Reading a Nanobody Interface with a DUF488 Protein

The target is a DUF488 domain-containing protein, or possibly one domain of it: MSEIRIKRVYDAPAGDDGYRVLVDRLWPRGISKERAVLDDWWKDIAPSPELRKWFGHEPERFAEFAEKYRAELSTGTAAPARMRDAAAHLGAGENVTLLYGAKDPKFNQAYVLRDWMGANMTKA

The starting binder is a nanobody of 119 residues: EVQLVESGGGVVQPGRSLRLSCAASGFTLSDGYISWVRQAPGKGLEWIGDIADDDIADYNPSLKSLVTISRDDSTNTLYLQMNSLRAEDTAIYYCAKFVDGDPGAYDLWGKGTLVTVSS

Structure prediction before any mutation:
Amino acid sequence: MSEIRIKRVYDAPAGDDGYRVLVDRLWPRGISKERAVLDDWWKDIAPSPELRKWFGHEPERFAEFAEKYRAELSTGTAAPARMRDAAAHLGAGENVTLLYGAKDPKFNQAYVLRDWMGANMTKA
Amino acid sequence: EVQLVESGGGVVQPGRSLRLSCAASGFTLSDGYISWVRQAPGKGLEWIGDIADDDIADYNPSLKSLVTISRDDSTNTLYLQMNSLRAEDTAIYYCAKFVDGDPGAYDLWGKGTLVTVSS
Repeated sequence: MSEIRIKRVYDAPAGDDGYRVLVDRLWPRGISKERAVLDDWWKDIAPSPELRKWFGHEPERFAEFAEKYRAELSTGTAAPARMRDAAAHLGAGENVTLLYGAKDPKFNQAYVLRDWMGANMTKA
Repeated sequence: EVQLVESGGGVVQPGRSLRLSCAASGFTLSDGYISWVRQAPGKGLEWIGDIADDDIADYNPSLKSLVTISRDDSTNTLYLQMNSLRAEDTAIYYCAKFVDGDPGAYDLWGKGTLVTVSS
């Protein structure tokens, strides 16, 4: 069954990654297009610069960060198109892998986005 | 038109401080990584540092104690604060916009501003 996954952009591409999408607002430092092997770049779905500055990569702030990011996803204008893109790939039997630059595998925006997309895709 | 314009260079005595400015026009400064890069006479380009849209700067380890990069979004301007200047800091200082997906490449450069450290 196809699913939405998360993976660091620096980790090697795998055959079952499916549709590989970068979800950082800015291109991650130190990685080439050849190494990243992206199918798309959803820079408009990333947390706002203001929210990221407030979060400051502090794990103790992650719960509140996640709540605020979900609010940005729900009230912003970018998510509907990206949800449709993801649904098309999943419906065709292809995994969707959300790529991110942050080092923390749990306390990052891609983790929040995957869960949000999963919860909100069933409402369509 | 997309431009980067450096200013604030000049002749300064060793041990003094100097702040350079880089004004961006035609695009919003926070939409990419903007770097400070310098070129001393007869030398290659030396990366000083850059700053992201979250105001977190990354620095060349050899210069980290001497420089501070900051940004003012209200004026769309990047700054380089340099302290305890030495003769070897004499160089043309540029700001440059990073090319996404091509490490070490820049597609927009300012004209540069000359800093001469001399007694």

The site centres on a target loop running from Arg25 to Ser32, where Arg25 and Arg29 flank Leu26, Trp27 and Pro28. Nearby lie the target's Trp41 and helical residues including Lys33, Lys43, Pro49, Arg52 and Lys53. Numbering is sequential along each chain and follows no antibody scheme.

Every complex described here is a computed model, and every binding outcome is a prediction rather than a measurement. Each mutant is compared with the parent, meaning the best design up to that point.

Val99, in the binder's CDR3 loop, has no steady contact with the target. Should Val99→Asp be avoided? Yes, predicted binding drops sharply, and valine stays. The mutant cannot be placed on the target with confidence. No lost contact explains this, though a charge here may disturb the shape of the loop.

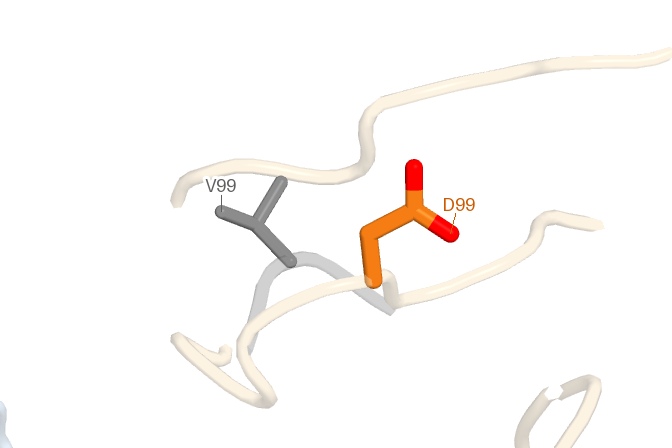
Val99→Asp is laid onto the parent's pose, with the old side chain gray and the new one orange; target residues, blue in the close-ups, are too distant to be drawn here. In every panel, a dashed line is a polar contact in that particular model; a bond that most other predictions lack is treated as absent in the text.

The binder's Asp100, also in CDR3, rests against the target's Trp27 and Trp41. If Asp100→Phe were made, would binding suffer? Yes, it is predicted to suffer, so the parent stands. The model finds no reliable binding arrangement. An aromatic ring might seem a natural partner for tryptophans, but this spot apparently suits the short, charged aspartate better.

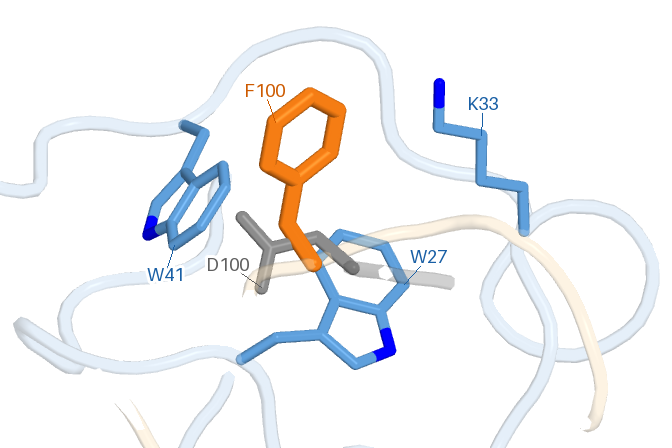
Asp100→Phe is shown with the target's Trp27, Lys33 and Trp41.

Ala57 in the binder's CDR2 makes no lasting target contact. Is Ala57→Thr beneficial, detrimental or neutral? Beneficial, by prediction, and Thr57 becomes part of the parent. The threonine only grazes the target's Arg29, which hardly accounts for the gain. Its branched side chain may help steady this stretch of CDR2.

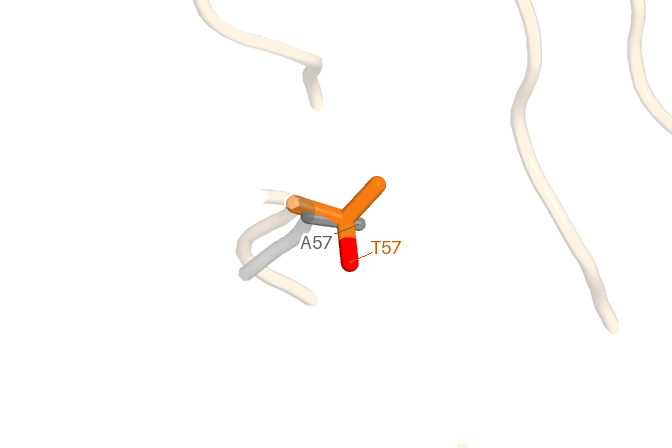
Ala57→Thr is shown with no target residue close enough to be drawn.

In CDR1, the binder's Asp31 forms a salt bridge with the target's Arg25. Should Asp31→Glu be avoided? Yes, modelled binding drops, and aspartate is kept. Glutamate makes only glancing contact with the target's Arg25 and Leu26, and the salt bridge is gone. The charge is unchanged, so the extra methylene probably carries the carboxylate out of position.

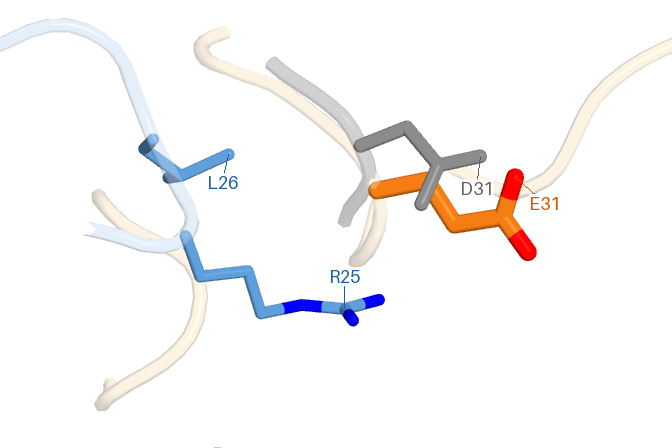
Asp31→Glu is shown with the target's Arg25 and Leu26.

Gly101 in the binder's CDR3 shares a backbone-to-backbone hydrogen bond with the target's Lys33. Would binding suffer with Gly101→Ala? Yes, the predicted loss is large, and the edit is discarded. No dependable pose emerges. Glycine allows close approaches and backbone angles that other residues resist, and the loop may rely on that freedom.

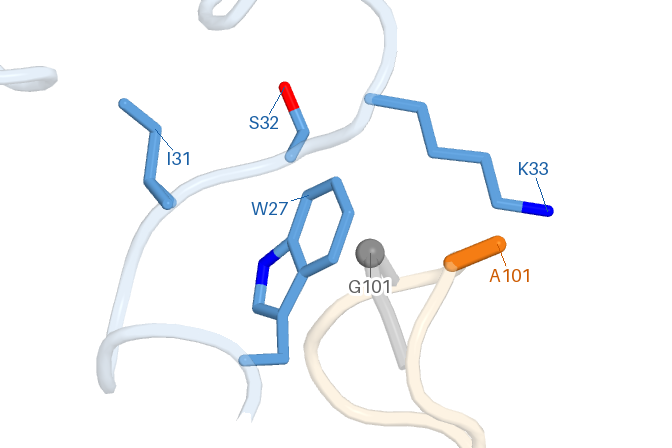
Gly101→Ala is laid onto the parent's pose beside the target's Trp27, Ile31, Ser32 and Lys33.

The binder's Ile56, in CDR2, lies against the target's His57. Does Ile56→Asp help, hurt or make no difference? It helps predicted binding, and Asp56 joins Thr57 in the parent. The residue changes partners, forming a salt bridge and a backbone hydrogen bond with the target's Arg29. That arginine already pairs with the binder's Asp50, but its broad guanidinium group can engage several acceptors. The new polar contacts seem to be worth more than the packing they replace.

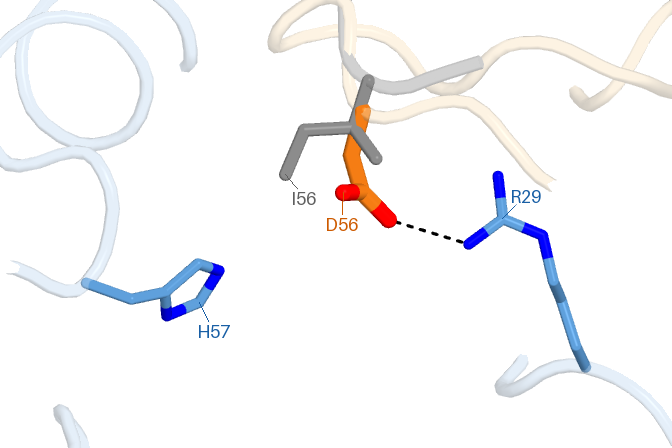
Ile56→Asp is shown with the target's Arg29 and His57.

The binder's Asp56 now holds the target's Arg29, while its Gly101 bonds to the backbone of the target's Lys33. Should Asp56→Met + Gly101→Asp be avoided? Yes, computed binding falls steeply, and neither edit is kept. Met56 gives up the arginine and settles against the target's His57. Asp101 retains the backbone bond and presses on the target's Trp27 and Lys33. Losing the salt bridge and losing glycine's flexibility could both matter, and this mutant cannot separate them.

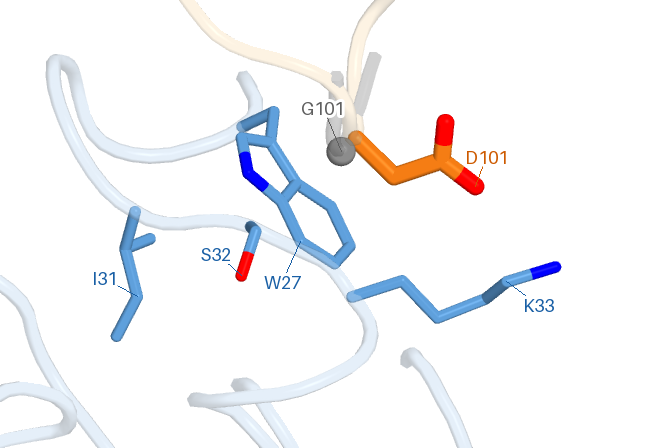
Gly101→Asp is shown with the target's Trp27, Ile31, Ser32 and Lys33.

Neither Val99 nor Tyr106 in the binder's CDR3 touches the target consistently. If Val99→Ala + Tyr106→Phe were made, would binding suffer? No, it is expected to hold about steady, and the parent is unchanged. The new residues also lack steady contacts. Since position 99 accepts alanine, at least in this pairing, the earlier trouble with aspartate more likely comes from adding a charge than from losing valine.

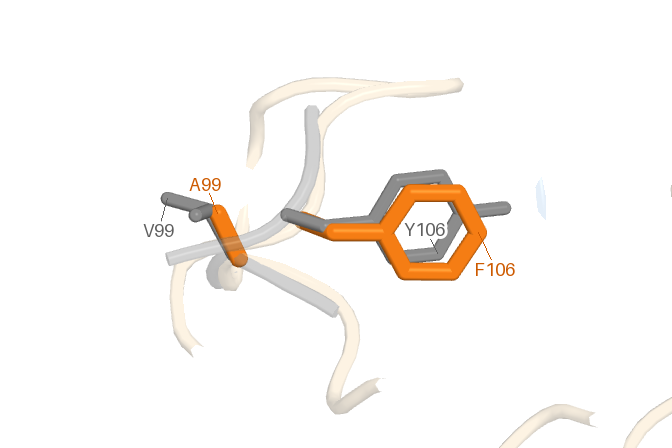
Val99→Ala + Tyr106→Phe is shown with no target residue near enough to be drawn.

Ile51 in the binder's CDR2 only brushes the target's Arg29. Which word fits Ile51→Gln: beneficial, detrimental or neutral? Detrimental, and strongly so in the prediction, so isoleucine stays. Glutamine brushes the same arginine, but contacts shift elsewhere. The binder's Tyr33 loses its hydrogen bond to the backbone of the target's Trp27, and the binder's Asp53 loses both its salt bridge to the target's Arg25 and its packing against Leu26. A new salt bridge from the binder's Asp54 to the target's Lys53 does not make up the difference. Ile51 probably acts as a hydrophobic support that positions the surrounding loops.

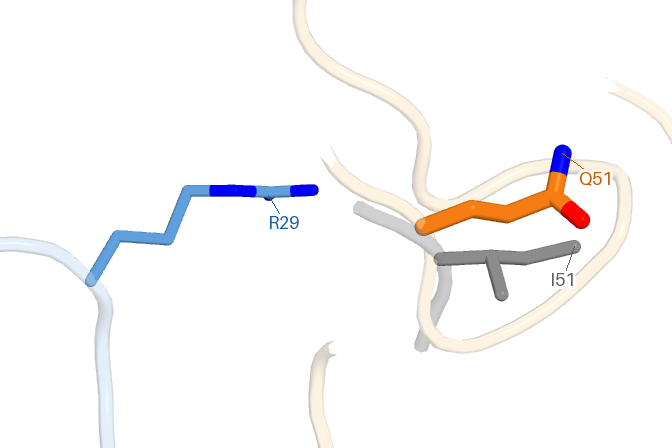
Ile51→Gln is shown with the target's Arg29.

Next door, the binder's Asp50 forms a salt bridge with the target's Arg29. Is Asp50→Gln an edit to avoid? Yes, predicted binding weakens, and Asp50 remains. The neutral glutamine scarcely reaches the arginine. The binder's Asp58 picks up a salt bridge to it, but Asp56 loses both its bonds there, and the binder's Tyr33 again loses its bond to the target's Trp27. Asp50 appears to hold the arginine where the rest of this network can form.

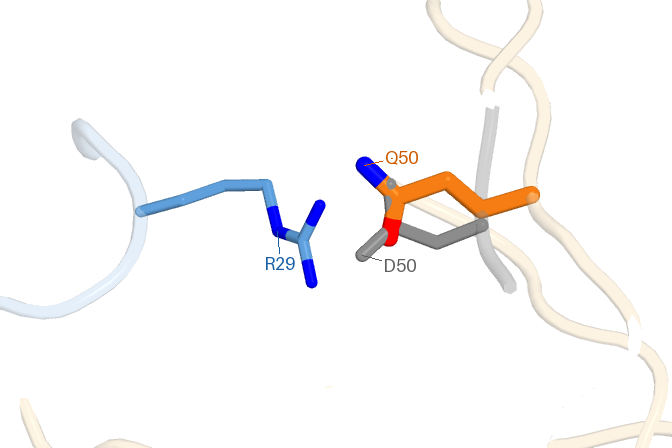
Asp50→Gln is shown with the target's Arg29.

The binder's Ala52, in CDR2, lightly touches the target's Leu26 and Arg29, and its Asp100 leans on the target's Trp27 and Trp41. Would Ala52→Trp + Asp100→Ser cost binding? Yes, the computed loss is severe, and both edits are dropped. The mutant has no convincing placement on the target. Tryptophan may be too large for the space around position 52, but serine also alters a contact residue, so the blame cannot be assigned.

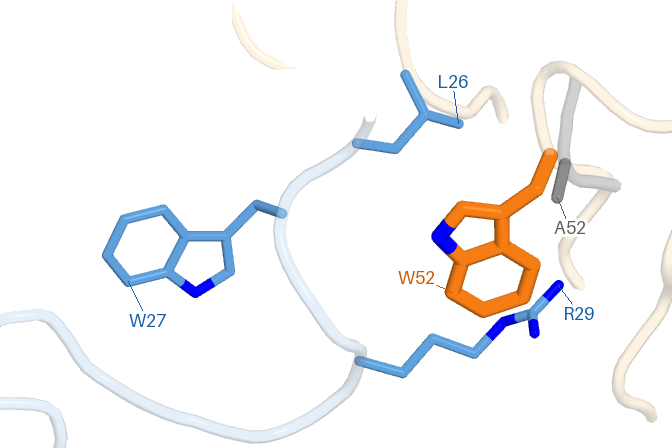
Ala52→Trp is laid onto the parent's pose beside the target's Leu26, Trp27 and Arg29.

The binder's Asp56 is bonded to the target's Arg29, whereas its Tyr106 has no regular target partner. Is Asp56→Ser + Tyr106→Phe beneficial, detrimental or neutral? Detrimental in the model, so the parent carries on. Ser56 keeps only a faint contact with the arginine, and Phe106 gains no steady one. The lost bonds are the likelier cause, since Tyr106→Phe also appears in a neutral pair, although neither edit is tested alone.

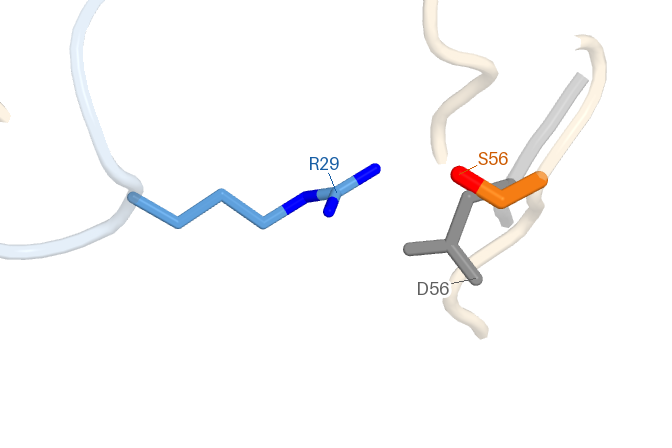
Asp56→Ser is shown with the target's Arg29.

Asp54 in the binder's CDR2 sits against the target's helical Arg52 and Lys53, forming a salt bridge with the arginine. Should Asp54→Trp be avoided? Yes, predicted binding drops a long way, and the edit is rejected. Tryptophan still lies against both residues but cannot supply the salt bridge. A larger surface seems a poor substitute for the charge.

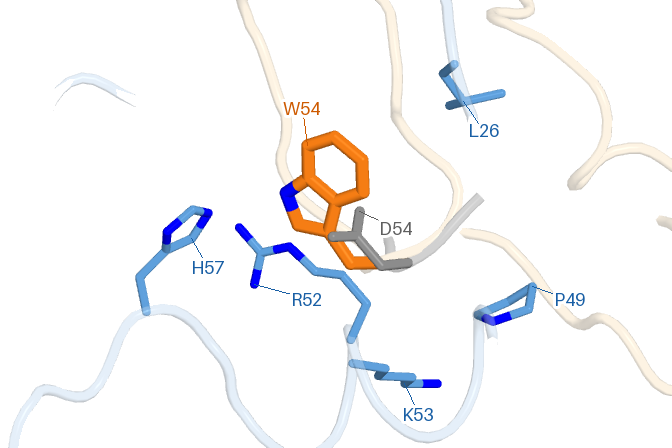
Asp54→Trp is shown with the target's Leu26, Pro49, Arg52, Lys53 and His57.

The same binder aspartate, paired with the target's Arg52, can instead be exchanged for something small and polar. If Asp54→Ser were made, would binding suffer? Yes, the modelled loss is again large, and Asp54 stays. Serine touches the target's Arg52 without a salt bridge and no longer rests on Lys53. With bulky and small replacements both faring badly, the missing negative charge is the most plausible common cause.

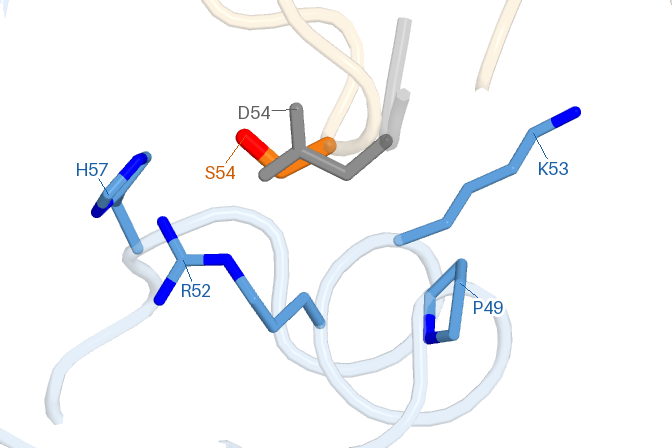
Asp54→Ser is shown with the target's Pro49, Arg52, Lys53 and His57.

In the parent, Asp56 pairs with the target's Arg29, and Asp100 meets the target's Trp27 and Trp41. Does Asp56→Ser + Asp100→Glu improve binding, weaken it or leave it alone? It weakens predicted binding, and neither edit is adopted. Glu100 preserves the contact with both tryptophans, while Ser56 again only skims the arginine. Both mutants carrying Ser56 lose ground, which points toward position 56 without proving the glutamate harmless.

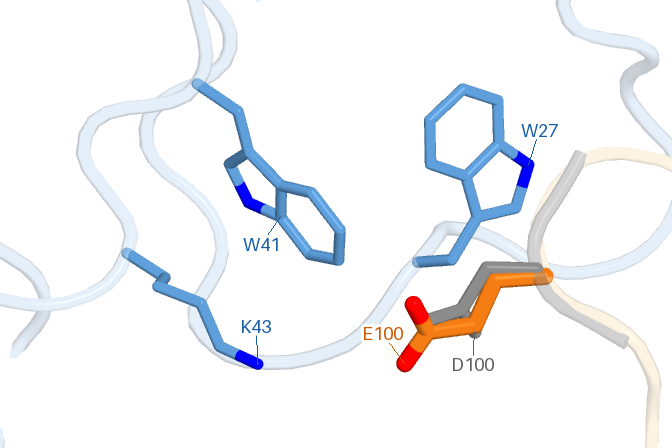
Asp100→Glu is shown with the target's Trp27, Trp41 and Lys43.

The binder's Ile34 in CDR1 and Phe98 in CDR3 both lack steady target contacts. Should Ile34→Met + Phe98→Arg be avoided? No, it boosts predicted binding, and both edits enter the parent. Met34 still has no steady contact, and Arg98 comes close to the target's Arg29, a meeting of like charges that would ordinarily be unfavorable. The contacts do not explain the gain. A change in the binder's internal packing is possible, but neither edit can be credited alone.

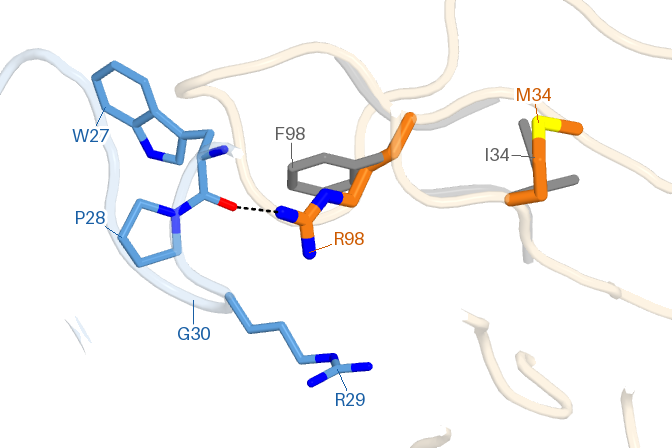
Ile34→Met + Phe98→Arg is shown with the target's Trp27, Pro28, Arg29 and Gly30.

The best design overall carries Ile34→Met + Ile56→Asp + Ala57→Thr + Phe98→Arg. It is predicted to bind far better than the starting nanobody, and its interface is modelled with confidence.

Its sequence is: EVQLVESGGGVVQPGRSLRLSCAASGFTLSDGYMSWVRQAPGKGLEWIGDIADDDDTDYNPSLKSLVTISRDDSTNTLYLQMNSLRAEDTAIYYCAKRVDGDPGAYDLWGKGTLVTVSS

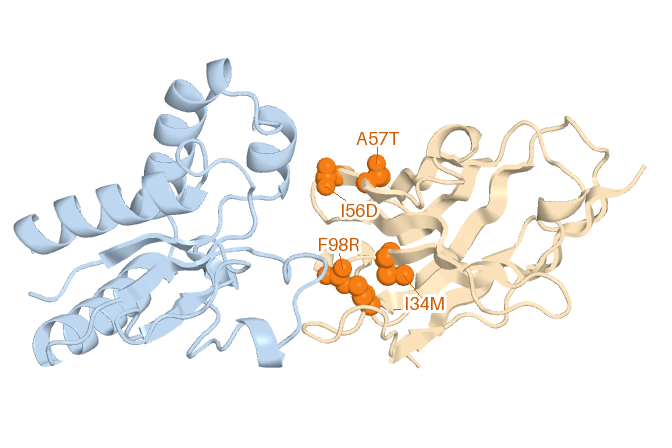
The whole final complex is shown with the target pale blue, the binder pale orange and the side chains that differ from the start as orange spheres.

Against this target, the predictions favor a binder that meets the site's positive charges with short acidic side chains. The binder's Asp50 and Asp56 pair with the target's Arg29, its Asp54 with the target's Arg52, and its Asp31 with the target's Arg25. The binder's Asp53 also bridges the target's Arg25 and Arg52, its Asp55 pairs with Lys53, and its Ser30 and Tyr33 hydrogen-bond to the target loop, although no mutant tests these positions.

In CDR3, the predictions favor Asp100 against the target's tryptophans and Gly101 beside the backbone of the target's Lys33, with the binder's untested Pro103 lying along target residues Gly30 to Ser32. Behind the binder's main contacts, they favor a hydrophobic Ile51, a threonine at 57, an uncharged residue at 99, and Met34 and Arg98 taken together.

They argue against removing the binder's negative charge at 50 or 54, and probably at 56, and against lengthening Asp31, placing phenylalanine at 100 or giving Gly101 a side chain. Bulk at binder position 52 is suspect as well. Positions with little or no target contact also need care, since glutamine at 51 and aspartate at 99 each bring a large predicted loss.